# Editing a nanobody against a YlxR domain-containing protein

The target was a YlxR domain-containing protein from Propionibacteriaceae, or possibly one domain of it. Its site combined helical surface with a short strand and neighbouring loops.

Target sequence: MNPQRTCIGCRAVDDQTTLVRLVRQGVTVVDGTSPRLPGRGAYVHSHCLELAERRHAIRRAFGPGAELDPAARSVILRSGS

Starting nanobody: QVQLVESGGGLVQPGGSLRLSCAASGSVSSIFLMGWYRQAPGEQRESVASMFSDGTTVYADSVKGRFTISRDNAKNTVALQMNSLKPEDTAVYYCHAIVTQRGQNRAYWGQGTQVTVSS

Here is the predicted structure of the unmutated complex.
């Protein structure tokens, strides 16, 4: 049985295995899906990442100053999770 | 409740084409997004192509230029035209939809259809 999580982009609840797990490390937000990184996670469909950015959802989830690591962003946008 | 019904999978030779179709039915107020995921044995499920209600499309890099997602709004259907198929495209393809119902977005999944690209 797979946990259900809310995508911060589209706000739909979906199977965690279809979502990317984001984790804040300092001021930088990275992909914490595999290996699973410690800390509070927020979840997003890869196809919703740009929507999440437009809605400022990463800063809403992780607080002021949080920014998605450009390398992580590039990888997430290139592939489905 | 919303049901997604897929069709069009099958066996095709490398370089061939297939067209997948997915129809949404039931309590559909508005479709926020429809698209396709795929999963090969031993692999994670990955997003392939998606279309938002405003017509914006997102493709995985591995399929860009070969696959085209399209939509027939009158029938609440989405299609995936798959050209120049390669053995690595072999997977179960799942229809995926995000539907807005009473101001809330909900995810729905089809049953999957097998696509096999083999000589």
């Amino acid at each position: 049985m797979n946990p259900q999580r809310t995508c911060i982009g589209c706000r739909a609840v979906d199977d965690q295995t279809t979502l990317v797990r984001l984790v804040r490390q300092g001021v930088t937000v990275v992909d914490g899906t595999s290996p699973r990184l410690p800390g509070r996670g927020a979840y997003v469909h890869s196809h919703c990442l740009e929507l999440a950015e437009r809605r400022h959802a990463i800063r809403r989830a992780f607080g002021p100053g949080a920014e998605l690591d450009p390398a992580a962003r590039s990888v997430i946008l290139r592939s489905g999770s | 409740q919303v049901q997604l019904v897929e069709s069009g999978g099958g066996l095709v030779q490398p370089g061939g084409s297939l067209r997948l179709s997915c129809a949404a039915s039931g309590s559909v107020s508005s479709i926020f997004l429809m698209g396709w995921y795929r999963q090969a044995p031993g692999e994670q499920r990955e997003s392939v192509a998606s279309m938002f209600s405003d017509g914006t499309t997102v493709y995985a890099d591995s399929v860009k230029g070969r696959f085209t997602i399209s939509r027939d709004n009158a029938k609440n259907t989405v299609a995936l035209q798959m050209n120049s198929l390669k053995p690595e495209d072999t997977a179960v393809y799942y229809c995926h939809a995000i539907v807005t119902q009473r101001g809330q977005n909900r995810a729905y999944w089809g049953q999957g259809t097998q696509v096999t690209v083999s000589s």

Numbering runs sequentially along each chain, not by an antibody scheme. All structures and binding effects described here came from a prediction model, not from laboratory measurement.

At the outset, target His47 lay among binder Leu33, Tyr37, Ser47, Ser50 and Val58. The nanobody's CDR3 and adjacent framework covered target Cys10, Ala12 and Asp14, while binder Asp61 made a backbone hydrogen bond with target Arg78. Each variant was built on and compared with the best design so far, called the parent sequence. Edited positions always belong to the binder.

## p.Ser50Ala + p.Phe52Thr + p.Ala107Ile

With these three edits, predicted affinity fell sharply. In CDR2, Ser50 had rested against target His47 and Phe52 had grazed target His47 and Leu51; in CDR3, Ala107 had lain against target Asp14. The variant could not be placed reliably. Isoleucine may have crowded the aspartate, but no edit was isolated.

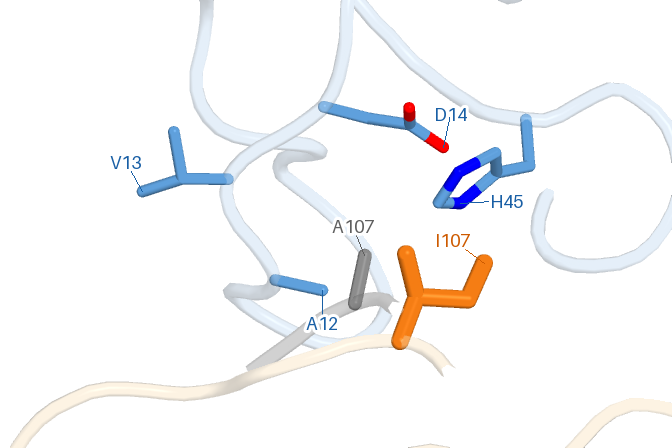
Binder p.Ala107Ile near target Asp14 and His45, with the old side chain gray, the new one orange and target residues blue. Here and below, any dashes link polar atoms that lie close in one sampled model; the description keeps to bonds found in a majority of the models.

## p.Phe32Leu + p.Leu33Pro + p.Ile98Val

Modelled affinity after these edits was greatly reduced. Phe32 and Leu33 in CDR1 had between them covered target Cys10, Leu51 and His47, and Ile98 in CDR3 had met target Cys10 and Ala12. No dependable complex emerged, perhaps because three hydrophobic contacts were trimmed at once.

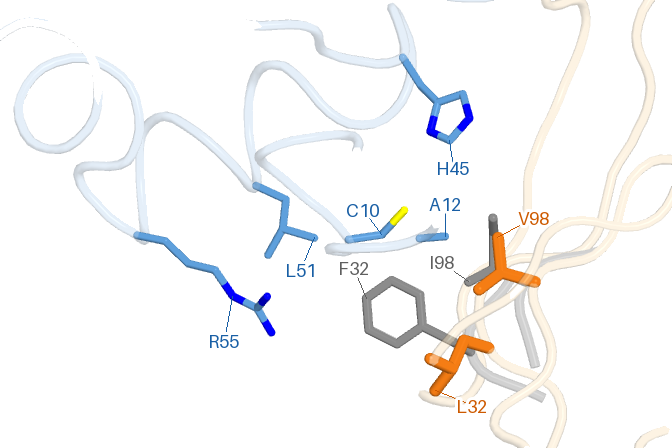
Binder p.Ile98Val + p.Phe32Leu with target Cys10, Ala12 and Leu51.

## p.Phe32Trp + p.Ile98Ser + p.Ala107Gly

The computed effect of this combination was strongly unfavorable for binding. Phe32 and Ile98 had shared target Cys10, and Ala107 had touched target Asp14. Serine and glycine plausibly removed useful nonpolar surface, though the variant's position was too uncertain to tell.

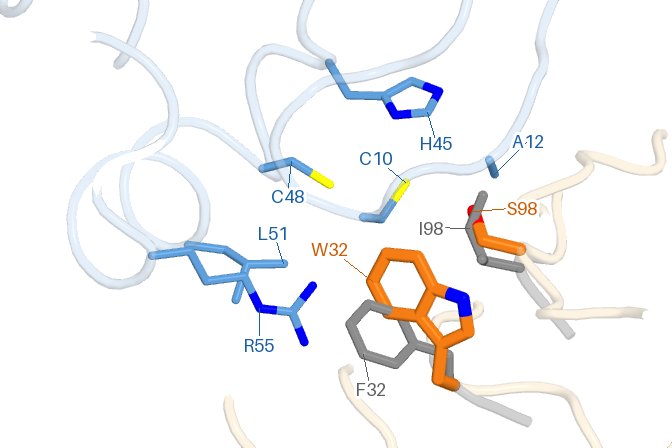
Binder p.Phe32Trp + p.Ile98Ser, overlaid on the parent's pose, with target Cys10, Ala12 and Leu51.

## p.Ser29Gly + p.Val58Met + p.Ala107Ser

These edits improved predicted binding, and the variant became the parent sequence. Ser107 stayed against target Asp14 and added a hydrogen bond, as suits a small hydroxyl facing a carboxylate. In CDR2, Met58 only brushed target His47, Glu50 and Leu77, whereas valine had pressed on the histidine. Position 29 in CDR1 made no lasting contact either way.

The nanobody also shifted. Its framework Tyr37 gained hydrogen bonds to the backbone of target Ser46 and His47, while its Phe32, Leu33 and Glu46 lost packing against target Cys10, His47 and Gly80, respectively. The serine offered the clearest explanation, but it came with two other edits.

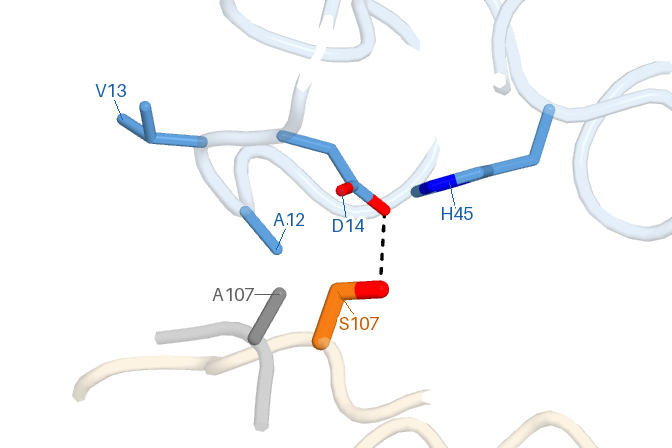
Binder p.Ala107Ser with target Ala12, Val13, Asp14 and His45.

## p.Asn105Arg + p.Ser107Ile

When the binder carried this CDR3 pair, its expected affinity dropped steeply. Asn105 had hydrogen-bonded to the backbone of target Cys10, and Ser107 to target Asp14. No credible arrangement was found. Isoleucine cannot replace a hydroxyl's bond, and arginine may have been too long to replace the asparagine's.

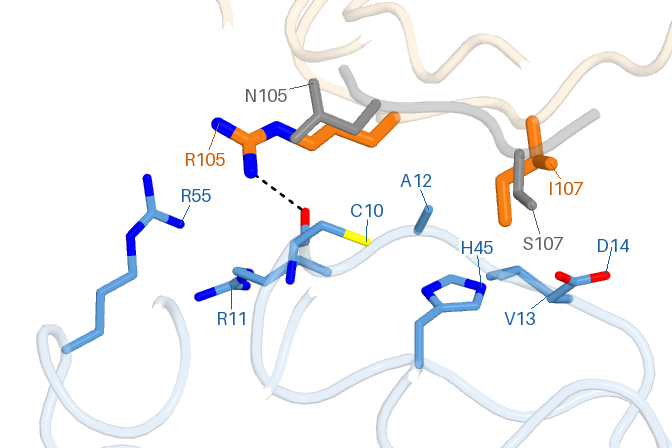
Binder p.Asn105Arg + p.Ser107Ile with target Cys10, Arg11 and Asp14.

## p.Ser50Asn + p.His96Thr + p.Ile98Lys

Predicted affinity after these substitutions was much lower. Ser50 had contacted target His47, while CDR3 His96 and Ile98 had contacted target His45 and Cys10. The model settled on no binding mode. A lysine charge at a nonpolar contact was one possible cause.

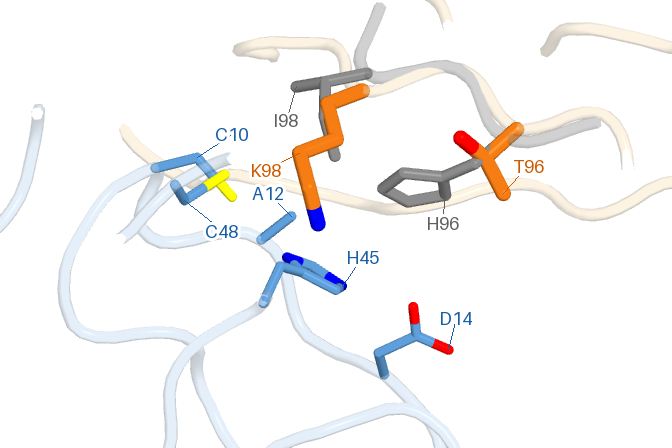
Binder p.Ile98Lys + p.His96Thr, overlaid on the parent's pose, with target Cys10, His45 and Cys48.

## p.Ile98Val + p.Gln104Arg + p.Ser107Ala

The modelled effect of these CDR3 edits was highly unfavorable. Val98 kept target Cys10 and added Ala12, and position 104 remained without a stable partner. Ala107 still touched target Asp14 but gave up the hydrogen bond, and binder Tyr37 lost its bonds to the target backbone. Several starting contacts returned, suggesting that the serine had helped hold the shifted arrangement.

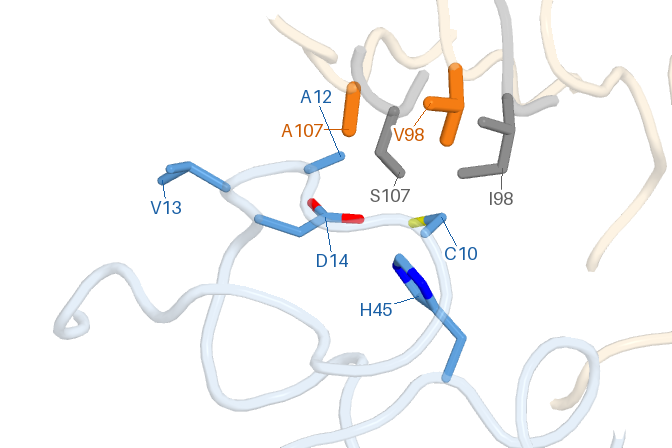
Binder p.Ser107Ala + p.Ile98Val with target Cys10, Ala12 and Asp14.

## p.Gln104Glu

This single edit greatly weakened predicted binding. Neither side chain at this CDR3 position engaged the target consistently. Elsewhere, binder Glu46 lost its salt bridge to target Arg78, and both it and binder Ala60 lost packing there. New packing, including binder Asp61 on that arginine, apparently did not compensate. The added charge may have acted indirectly, but local contacts did not explain the loss.

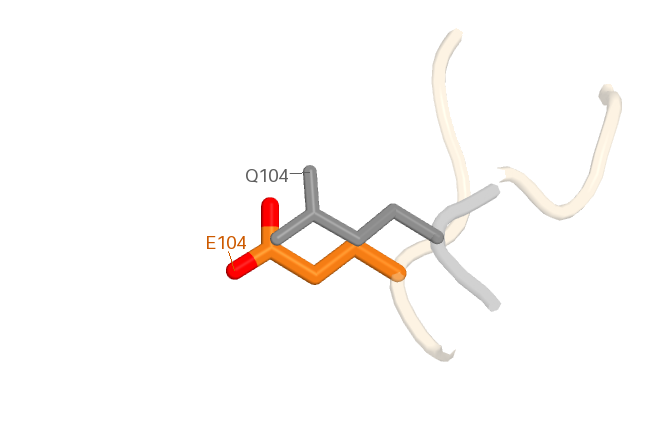
Binder p.Gln104Glu, with no target residue near enough to draw.

## p.Leu33Met + p.Ser50Gly + p.Ser107Asp

With these edits in place, computed affinity fell a long way. Leu33 had skimmed target His47 and Cys48, Ser50 had sat against that histidine, and Ser107 had bonded to target Asp14. Repulsion between the two aspartates was a reasonable suspicion, but there was no trustworthy complex in which to check it.

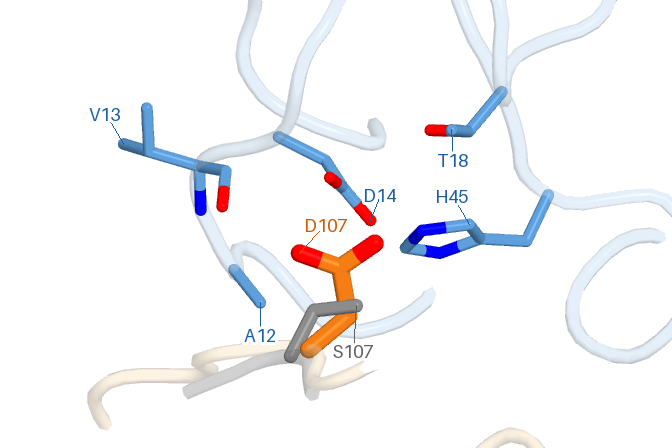
Binder p.Ser107Asp, overlaid on the parent's pose, with target Asp14, Thr18 and His45.

## p.Ser50Asn

Expected affinity after this edit alone was severely reduced. Serine had fitted against target His47, and with asparagine the nanobody had no well-defined position. The larger amide was probably harder to accommodate beside the ring.

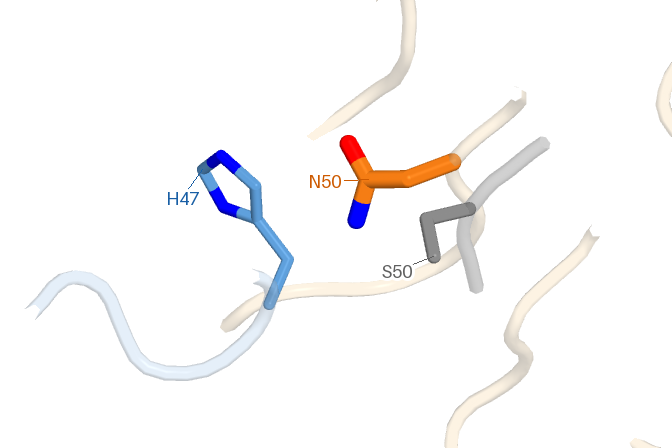
Binder p.Ser50Asn with target His47.

## p.Met34Val

The predicted effect of this edit was favorable, and it joined the parent sequence. Neither residue at this CDR1 position held a target contact. However, binder Leu33 regained packing on target His47, and binder Tyr37 and Ser47 gained hydrogen bonds to it, the latter in place of packing. Position 34 usually faces a nanobody's core, so valine may have adjusted the binding surface from beneath.

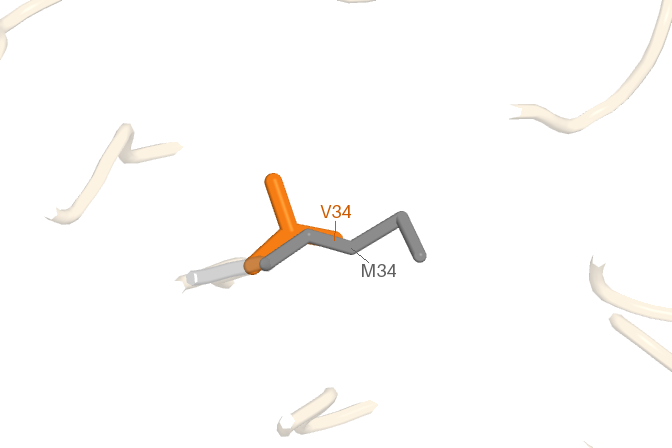
Binder p.Met34Val, with no target residue near enough to draw.

## p.Phe52Leu

This edit had essentially no effect on modelled binding and was not kept. Phenylalanine had only grazed target His47, and leucine made no persistent contact, so the aromatic ring seemed to contribute little.

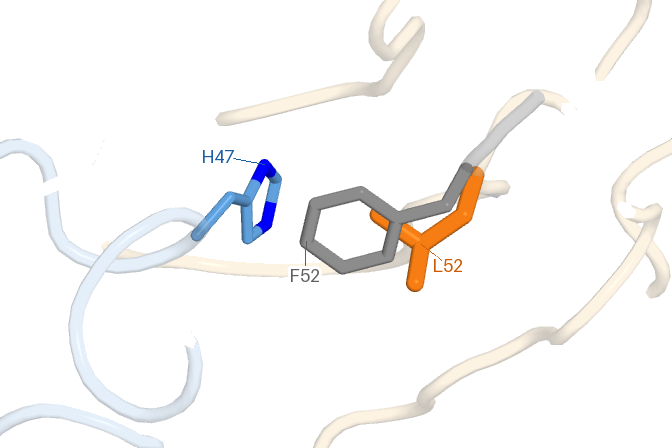
Binder p.Phe52Leu with target His47.

## p.Leu33Met + p.Ser50Asn

When the binder carried this pair, predicted affinity fell. Both new side chains lay against target His47, as the old ones had, but binder Ser47 exchanged its hydrogen bond to that residue for simple packing. Asparagine could evidently fit in this background, though perhaps at a cost to the geometry around the ring.

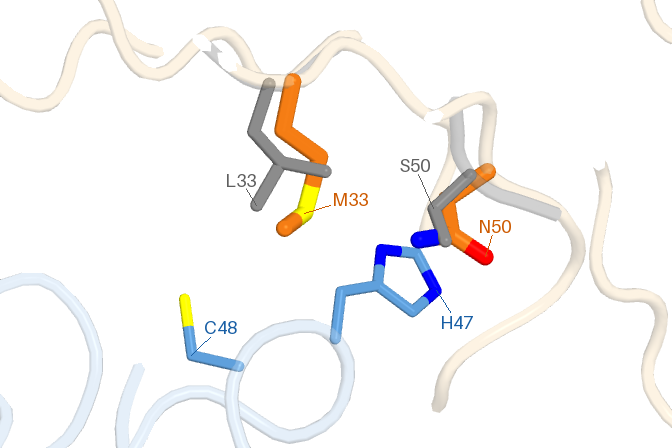
Binder p.Leu33Met + p.Ser50Asn with target His47 and Cys48.

## p.Phe52Ala + p.Ser107Tyr

Computed affinity after these two edits was far lower. Phe52 had been marginal at target His47, whereas Ser107 had hydrogen-bonded to target Asp14. No reliable placement survived. Tyrosine holds its hydroxyl much farther out than serine, making it the likelier, though unproven, cause.

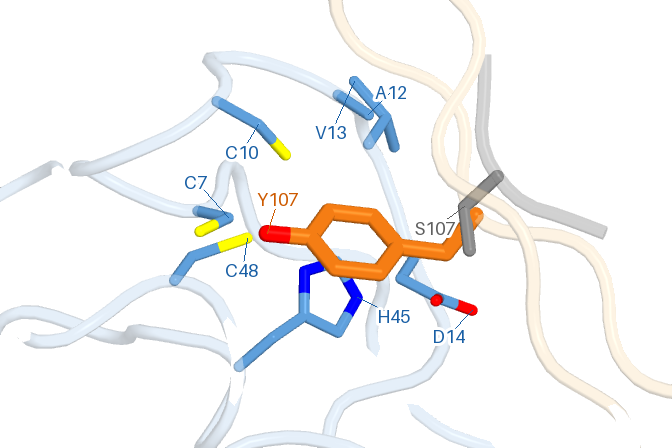
Binder p.Ser107Tyr, overlaid on the parent's pose, with target Ala12, Asp14 and His45.

## p.Leu33Ile + p.Phe52Pro

The expected effect of this pair was favorable for binding, and both entered the parent sequence. Their own contacts diminished: Ile33 only brushed target His47 and Cys48, and Pro52 lost phenylalanine's light touch on the histidine. Instead, CDR2 Asp54 gained a salt bridge with target Arg54, and binder Ile98 reached target Cys48. Proline may have reshaped CDR2, although the two edits were not separated.

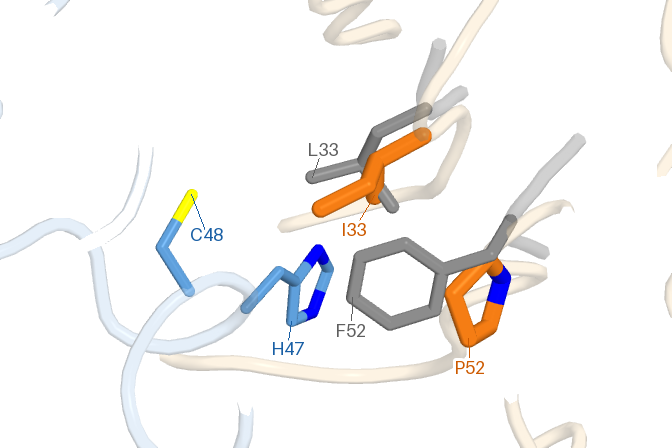
Binder p.Leu33Ile + p.Phe52Pro with target His47 and Cys48.

## p.Met58Val + p.Ser107Ala

These two reversions weakened predicted binding drastically. Position 58 swapped a glancing contact with target Glu50 for one with Ser79. Ala107 touched target Asp14 without serine's hydrogen bond, and binder Tyr37 again lost its bonds to the target backbone. A new bond from binder His96 to target Asp14 did not make up the difference. The repeated pattern pointed toward the missing serine.

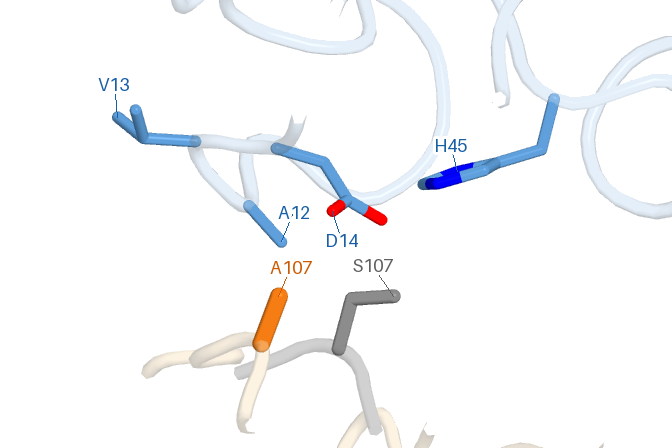
Binder p.Ser107Ala with target Ala12, Val13, Asp14 and His45.

## p.Ile33Leu + p.Met58Val + p.Ile98Val

With these three edits, modelled affinity declined. Leu33 settled back onto target His47, and Val58 grazed target Glu50 as methionine had. Val98 kept target Cys10 but no longer reached Cys48, and the salt bridge from binder Asp54 to target Arg54 disappeared. Those losses plausibly outweighed the recovered packing.

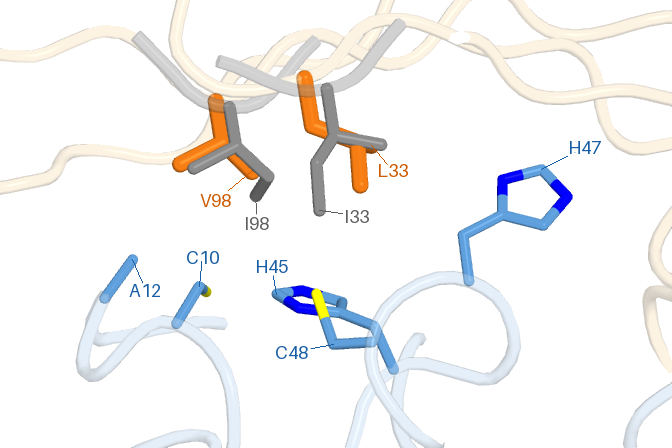
Binder p.Ile98Val + p.Ile33Leu with target Cys10, His47 and Cys48.

## The resulting nanobody and what the target wants

The best design carried p.Ser29Gly + p.Leu33Ile + p.Met34Val + p.Phe52Pro + p.Val58Met + p.Ala107Ser. It was predicted to bind far better than the start, with a confidently modelled interface.

Final sequence: QVQLVESGGGLVQPGGSLRLSCAASGSVGSIFIVGWYRQAPGEQRESVASMPSDGTTMYADSVKGRFTISRDNAKNTVALQMNSLKPEDTAVYYCHAIVTQRGQNRSYWGQGTQVTVSS

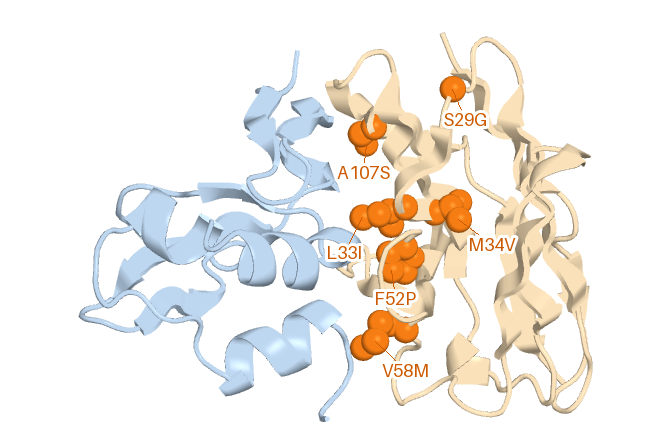
The whole final complex, with the target pale blue, the binder pale orange and side chains that differ from the start as orange spheres.

The predictions favored a close, partly polar seat for target His47: binder Tyr37 bonding to the target backbone, Ser47 supplying another hydrogen bond, and a small serine at 50. At target Asp14 they favored hydrogen-bond donors, binder Ser107 and Trp109. Hydrophobic binder Ile98 covered target Cys10 and Cys48, and binder Phe32 covered target Leu51. Binder His96 lay against target His45, and binder Asn105 bonded to the backbone of target Cys10.

Acidic binder residues completed the interface, with Glu46 and Asp54 pairing with target Arg78 and Arg54, and binder Asp61 holding the target loop from Arg78 to Gly80. Valine at binder position 34, and isoleucine at 33 together with proline at 52, appeared to help indirectly.

The predictions argued most directly against asparagine at binder position 50 and glutamate at 104, each tested alone. They also disfavored every variant that replaced Phe32, Ile98 or Ser107, although those edits always came with others. At 107 in particular, they favored a small, neutral hydroxyl over a bulky, acidic or nonpolar side chain.